# Recognizing a strand edge on an archaeal CARDB domain

An exposed β-strand poses a double chemical problem: its backbone needs hydrogen-bond partners in the proper register, while the side chains around it need partners of matching shape and polarity. Here a 92-residue minibinder meets such a site on a CARDB domain-containing protein from Archaeoglobus veneficus. Nothing was measured at the bench; all structures are predicted, and each effect is judged by how the model rates the interface.

Target sequence: MENLQLIAESIRFSNPVPSPGEKVRIEAKISNADEEPCSFVAVFYWAPEIIMSPQQAAMYATPEYEIHRQDVELRGRESISISFEWEAKEGFKCVFFYAK

Starting binder: SPGILIIRAYFYDKEGGGRAYTMTVVWPDGDSKPDKVKVESYDDDEDVDEKEAIAIAIRILRRDLEENPDLSEEVRASILAVIAALEELLNQ

Predicted starting complex, target first:
Amino acid sequence: MENLQLIAESIRFSNPVPSPGEKVRIEAKISNADEEPCSFVAVFYWAPEIIMSPQQAAMYATPEYEIHRQDVELRGRESISISFEWEAKEGFKCVFFYAK
Amino acid sequence: SPGILIIRAYFYDKEGGGRAYTMTVVWPDGDSKPDKVKVESYDDDEDVDEKEAIAIAIRILRRDLEENPDLSEEVRASILAVIAALEELLNQ
Repeated sequence: MENLQLIAESIRFSNPVPSPGEKVRIEAKISNADEEPCSFVAVFYWAPEIIMSPQQAAMYATPEYEIHRQDVELRGRESISISFEWEAKEGFKCVFFYAK
Repeated sequence: SPGILIIRAYFYDKEGGGRAYTMTVVWPDGDSKPDKVKVESYDDDEDVDEKEAIAIAIRILRRDLEENPDLSEEVRASILAVIAALEELLNQ
């Protein structure tokens, strides 16, 4: 297996089964596992179905499903916690994210 | 260096007493299989057997394959790769 520079350690929801319109807090912890610094854009999306593959994720990686976007710069071995609120959409079943 | 897809899915297992589980899949861009798969109970206070959580995730994914016969061959293969990674963890 390849060694990845970025490691997602956790993604947590304040309420994993929100009612539509309920504000939930999402927190993701991302670490740079390498000594070389990196920068990326963390983009979070929601989906109305459970997705487990890049091909399914690509179906929902569009502006209408985008939740949050944040520029990130990490020094070697640095971790960051990204936290934001989201107003849950009807039919929500999962959240996924890209480091672009 | 970027290009990693990370998928976080929540599972709600009604058959297992209504417990919520999360699964994290790390999928390097352009890779044919996931690099890391992890399953956790959502609730900190629960005494959850890790192997039980993994077995539940496998069951849910296999059910998703059965209930979605229209999945493309590529998507089906990707889900099977996740299941294979979970089965590896289960047998450790």

In the starting model, the binder's first strand pairs with the backbone of target V95 and F97. Its helices reach target M52 through Q56, and a loop meets target R12, F13 and P16. Each design is compared with the current lead, initially this binder.

## 1. L71→I/I79→F

Binder L71, in a loop, has no consistent target contact, and I79, in the second helix, only grazes target M52 and Q56. The design scores level with the current lead and is set aside. The model cannot place it reliably, so contacts offer no explanation.

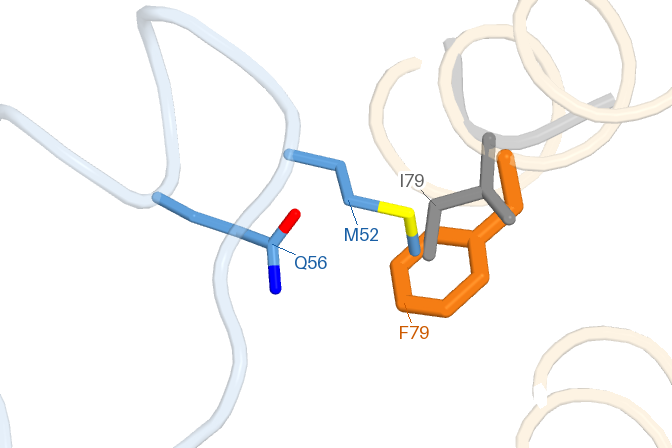
Binder I79→F near target M52 and Q56, with the old side chain gray, the new one orange and target residues blue. Throughout, dashed lines are the polar contacts of just the one model drawn; the text follows the consensus of the predictions, so the two can differ.

## 2. V75→I

Binder V75, in the second helix, rests against target Q55 and Q56. Predicted binding is essentially unchanged, and valine stays. Isoleucine keeps the same partners, suggesting that an extra methylene adds little beside these polar residues.

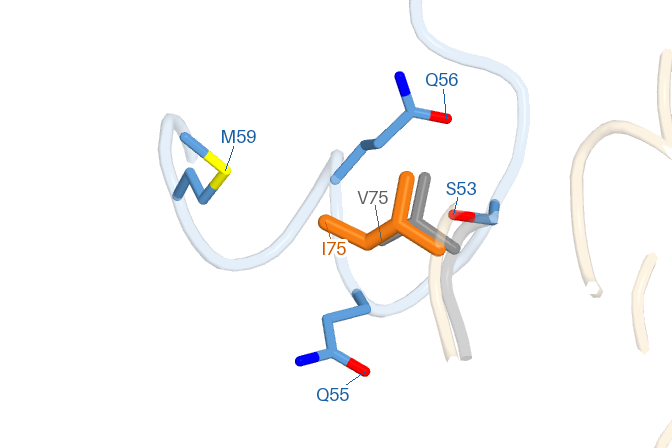
Binder V75→I beside target S53, Q55, Q56 and M59.

## 3. L5→V/Y42→R

Binder L5, in the first strand, lies against target P54, A57 and Y98. The binder's loop residue Y42 covers target F13 and P16 and hydrogen-bonds to the F13 backbone. The pair is predicted to destabilize the complex and is dropped. No dependable pose emerges. Valine may underfill a hydrophobic space, or arginine may be repelled by target R12.

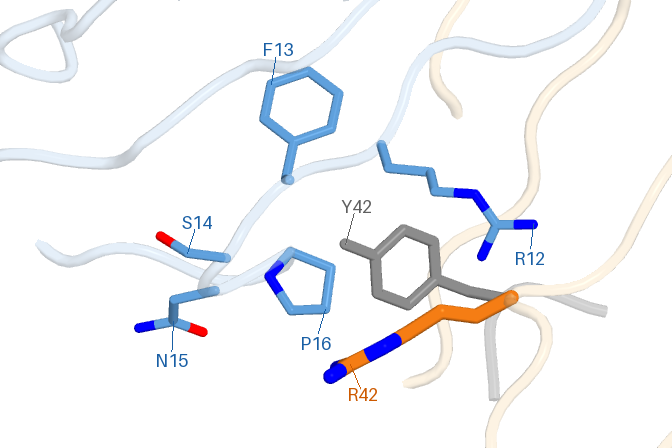
Binder Y42→R near target R12, F13 and P16.

## 4. P2→E/P28→D/L61→R/L71→F

Binder P2, near the N-terminus, touches target F40; P28, in the second strand, touches target L4; and L61, in the first helix, touches target M52. Binder L71 has no regular partner. Expected affinity holds steady, and the current lead stands.

Binder E2 and F71 make no lasting contact, D28 meets target N3, and R61 still lies against target M52. Arginine's hydrocarbon stem plausibly substitutes for leucine, although opposing effects could be cancelling.

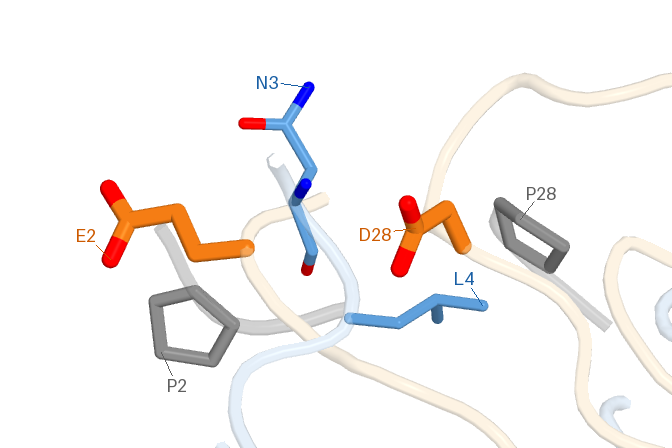
Binder P2→E/P28→D with target N3 and L4, the old binder superimposed on the new pose.

## 5. P2→H

Binder P2, which touches target F40, now changes alone. The design scores about the same and is not retained. Histidine merely brushes target A99, so the proline's contact appears to contribute little.

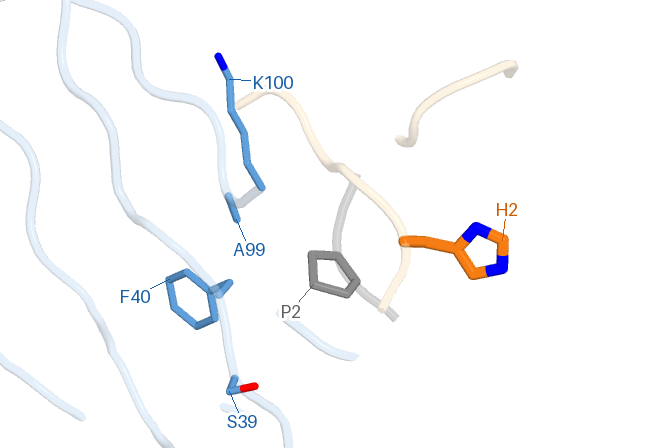
Binder P2→H with target S39, F40, A99 and K100.

## 6. K36→I/S78→F

Binder K36, in the third strand, skims target I7. Binder S78, in the second helix, sits against target S53 and hydrogen-bonds to Q55. Predicted binding is weaker, and both mutations are discarded. The pose is uncertain, but a phenyl ring may be too bulky where serine approaches the target so closely. The lysine replacement could also contribute.

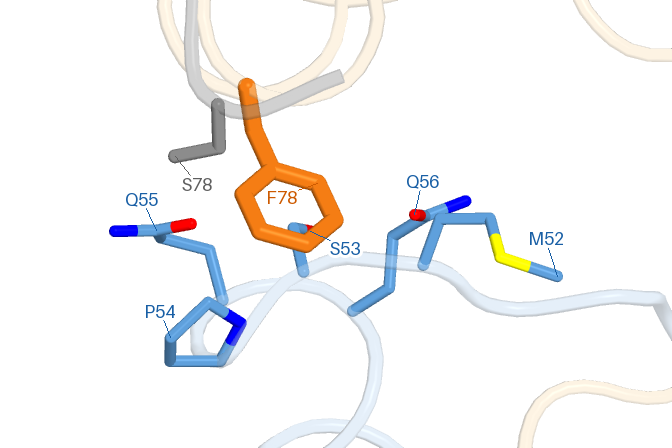
Binder S78→F near target M52 through Q56, the variant superimposed on the earlier design's pose.

## 7. W27→I/D64→V

Binder W27, in the second strand, lies on target P54, while D64, in the first helix, just reaches target I50. These mutations are expected to reduce affinity and are left behind. The model finds no convincing arrangement. Aromatic faces pack well against proline rings, and isoleucine may forfeit that fit, though its effect is not isolated.

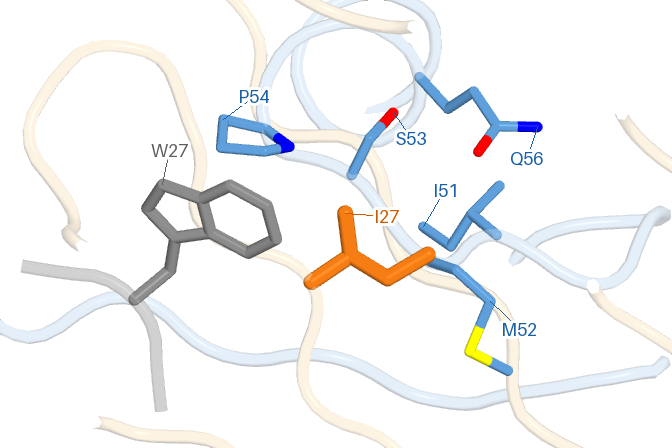
Binder W27→I near target M52, S53 and P54, the variant superimposed on the earlier design's pose.

## 8. W27→F

Binder W27, the partner of target P54, is mutated on its own. The change is predicted to stabilize the complex, and this design becomes the current lead.

Phenylalanine contacts target M52 and S53 as well as P54, suggesting that the smaller ring settles more snugly against this segment. Contacts also shift elsewhere: binder L5 gains target F96 and binder S32 hydrogen-bonds to target Q55, while binder V26, P28 and D35 leave target L4.

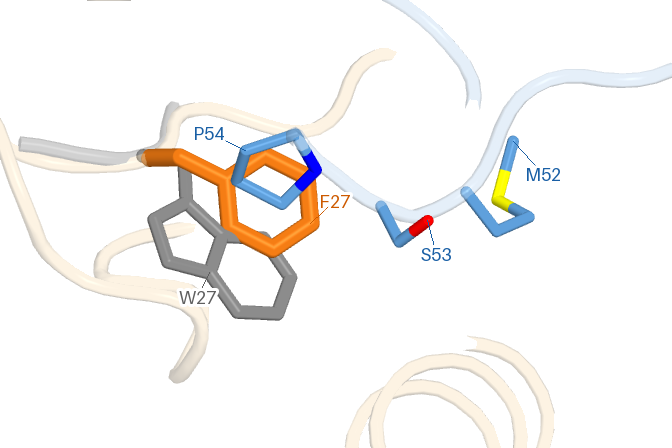
Binder W27→F beside target M52, S53 and P54.

## 9. A9→E/F27→M

Binder A9, in the first strand, lightly touches target I50, M52, K93 and C94, and binder F27 spans target M52 through P54. The design scores below the current lead and is rejected. With no trustworthy pose, the cause remains a conjecture: glutamate may bury a charge among largely nonpolar groups, and flexible methionine lacks the flat ring it replaces.

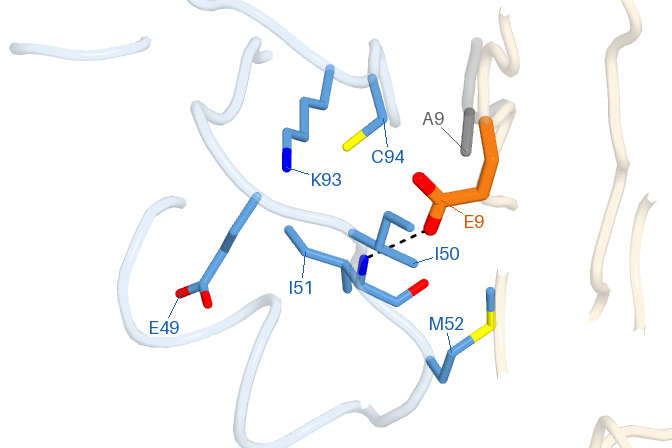
Binder A9→E among target I50, M52, K93 and C94.

## 10. R8→E/A9→V/Y10→P/P28→R

Along the binder's first strand, R8 contacts target I11, hydrogen-bonds to its backbone and pairs with target V95. Binder A9 sits loosely near target I50 and C94, while Y10 covers target F13 and P16 and pairs with the K93 backbone. Binder P28 now lacks a steady partner. Predicted binding is far stronger, and all four mutations enter the current lead.

Binder E8 preserves the strand pairing and lies against target I11 and F13. Binder V9 reaches target I50 and C94, plausibly filling space that alanine left open. Binder P10, which has no backbone NH, loses the bond to target K93 but nestles against F13, P16 and F92. Binder R28 donates a hydrogen bond to the backbone of target L6. Closer nonpolar packing and a new polar anchor may both help, but no single mutation can take the credit.

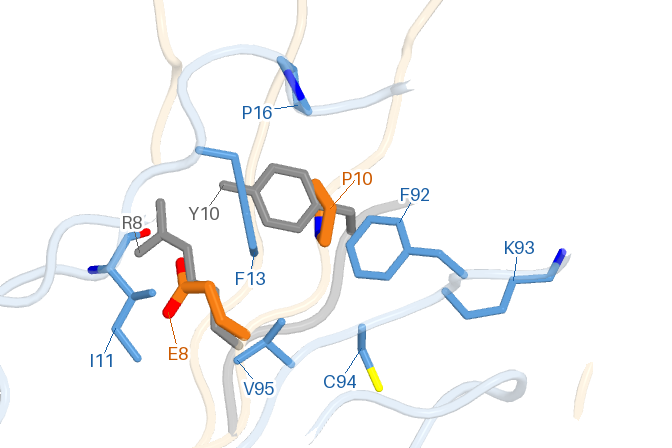
Binder Y10→P/R8→E with target I11, F13, P16, F92 and V95.

## 11. E8→D/E40→R

Binder E8 lies against target I11 and F13, and E40, in the third strand, forms a salt bridge with target R12. The pair is predicted to be neutral and is not adopted.

Binder D8 keeps its backbone pairing and its contact with target I11, but not F13. Binder R40 only grazes target E9, while binder D44 takes up a salt bridge with target R12, perhaps compensating for the one lost.

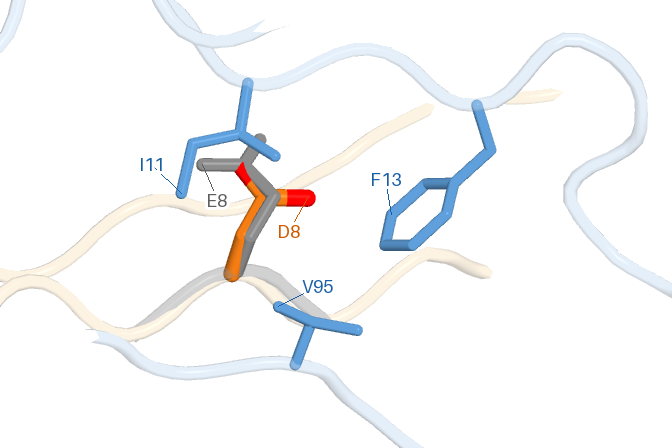
Binder E8→D beside target I11, F13 and V95.

## 12. I6→A/A20→P

Binder I6 touches target A8 and F97 and pairs with the F97 backbone. Binder A20, in the second strand, has a glancing contact with target P16. The mutations are expected to enhance affinity, and both are carried forward.

Alanine retains the pairing and packing with target F97, proline still only skims target P16, and binder V9 gains target M52. These contacts do not clearly explain the gain. A smaller side chain might let the strands settle together, or proline might stiffen the binder.

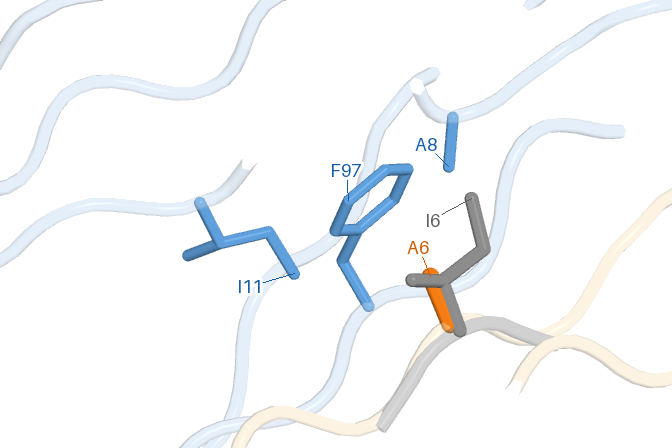
Binder I6→A near target A8, I11 and F97.

## 13. E40→L/Y42→A/L61→E/L71→I

Binder E40 forms its salt bridge with target R12, and Y42 covers target R12, F13 and P16 while bonding to the F13 backbone. Binder L61 rests on target M52, and L71 brushes target Q56. This design scores far below the current lead and is abandoned.

Binder L40 and I71 have no steady partner, A42 keeps only target P16, and E61 places an acidic side chain against target M52. Lost polar bonds around target R12 and F13 are a plausible cost. So is the charge beside methionine, since glutamate has less reach toward water than the arginine of design 4.

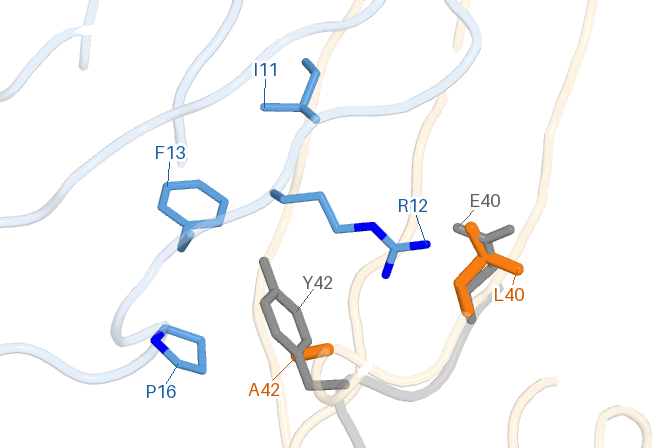
Binder Y42→A/E40→L with target I11, R12, F13 and P16.

## 14. E8→Q/V25→L

Binder E8 contacts target I11 and F13 and pairs with V95, while binder V25, in the second strand, touches target M52. The mutations are predicted to impair binding severely, and neither is kept.

Both new residues keep the old partners, yet binder V9 loses target I50 and M52, and binder P10 loses target F13. The larger leucine may wedge the surfaces apart. Removing the negative charge at binder position 8, which aspartate preserved, may also matter.

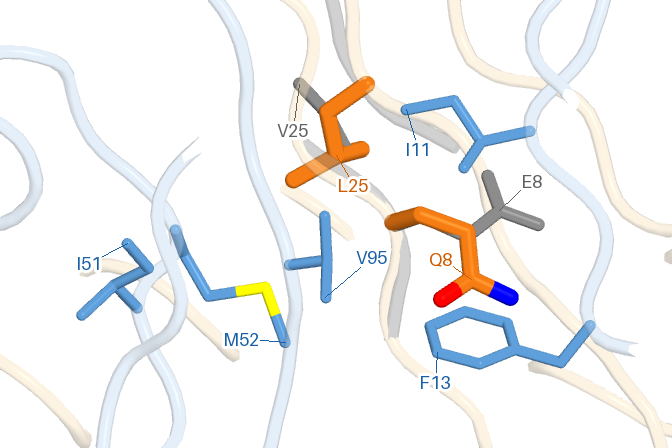
Binder E8→Q/V25→L with target I11, F13, M52 and V95.

## 15. E74→Q

Binder E74, in the second helix, leans on target Q55. Predicted binding hardly moves, so glutamate remains. Glutamine makes the same contact, implying that charge is unimportant here.

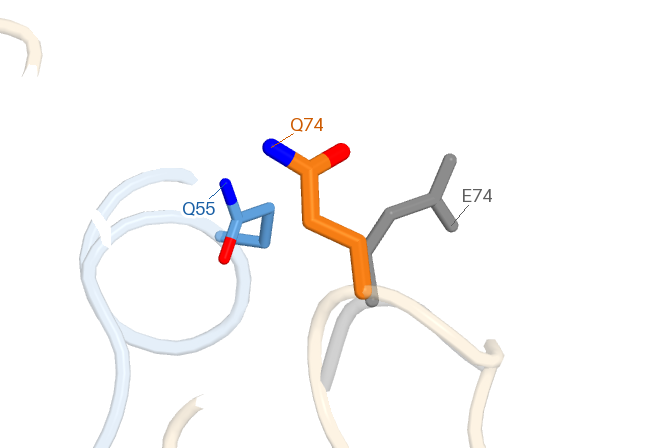
Binder E74→Q beside target Q55.

## 16. Y42→Q/I79→F

Binder Y42 spreads over target R12, F13 and P16 and bonds to the F13 backbone, while binder I79 scarcely reaches target M52 and Q56. The design scores above the current lead and replaces it.

Binder Q42 hydrogen-bonds to the backbone of target I11 and F13, as suits an amide that can both donate and accept. Its own backbone bonds to target R12, although the salt bridge from binder E40 disappears. Binder F79 meets target I50 and M52. Either the polar bonds or the added hydrophobic cover could explain the gain; I79→F brought no benefit in design 1, but in a different setting.

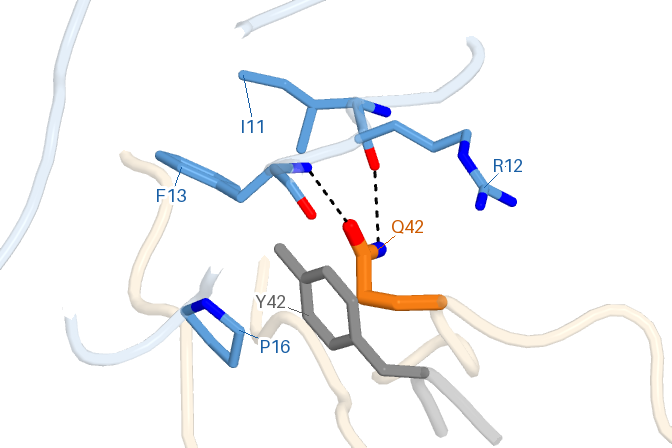
Binder Y42→Q beside target I11, R12, F13 and P16.

## The resulting complex

Design 16 is the best overall, with predicted binding far stronger than at the start and a confidently modelled interface. It carries I6→A/R8→E/A9→V/Y10→P/A20→P/W27→F/P28→R/Y42→Q/I79→F.

Final binder: SPGILAIEVPFYDKEGGGRPYTMTVVFRDGDSKPDKVKVESQDDDEDVDEKEAIAIAIRILRRDLEENPDLSEEVRASFLAVIAALEELLNQ

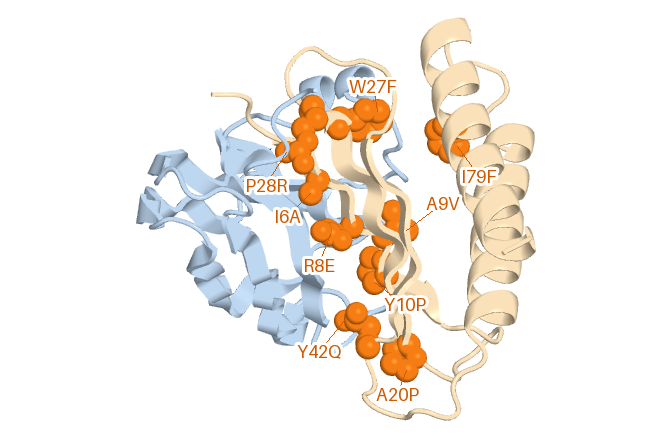
The whole final complex, with the target pale blue, the binder pale orange and side chains that differ from the start as orange spheres.

## What this target asks of a binder

The predictions favor a binder strand that pairs with the backbone of target V95, F97 and A99. Along it, the preferred binder has leucine at 5, a small residue at 6, an acidic residue at 8, and compact nonpolar residues at 9 and 10, the last against target F13, P16 and F92.

Target I50 through P54 appears to want fitted hydrophobic cover, supplied by binder V25, F27, L61 and F79, with the small S78 alongside. Exposed target backbone at L6, I11 and F13 suits long hydrogen-bonding side chains such as binder R28 and Q42. Of the gains, only that from phenylalanine at 27 is isolated; the rest come from combinations. Binder positions 2, 74 and 75 tolerate the substitutions tried.

The predictions disfavor designs with added bulk at binder positions 25 or 78, an acid at 9 or 61, a nonaromatic residue at 27, valine at 5, glutamine at 8, or alanine or arginine at 42. Each of these came with other mutations, so the advice to avoid it is provisional.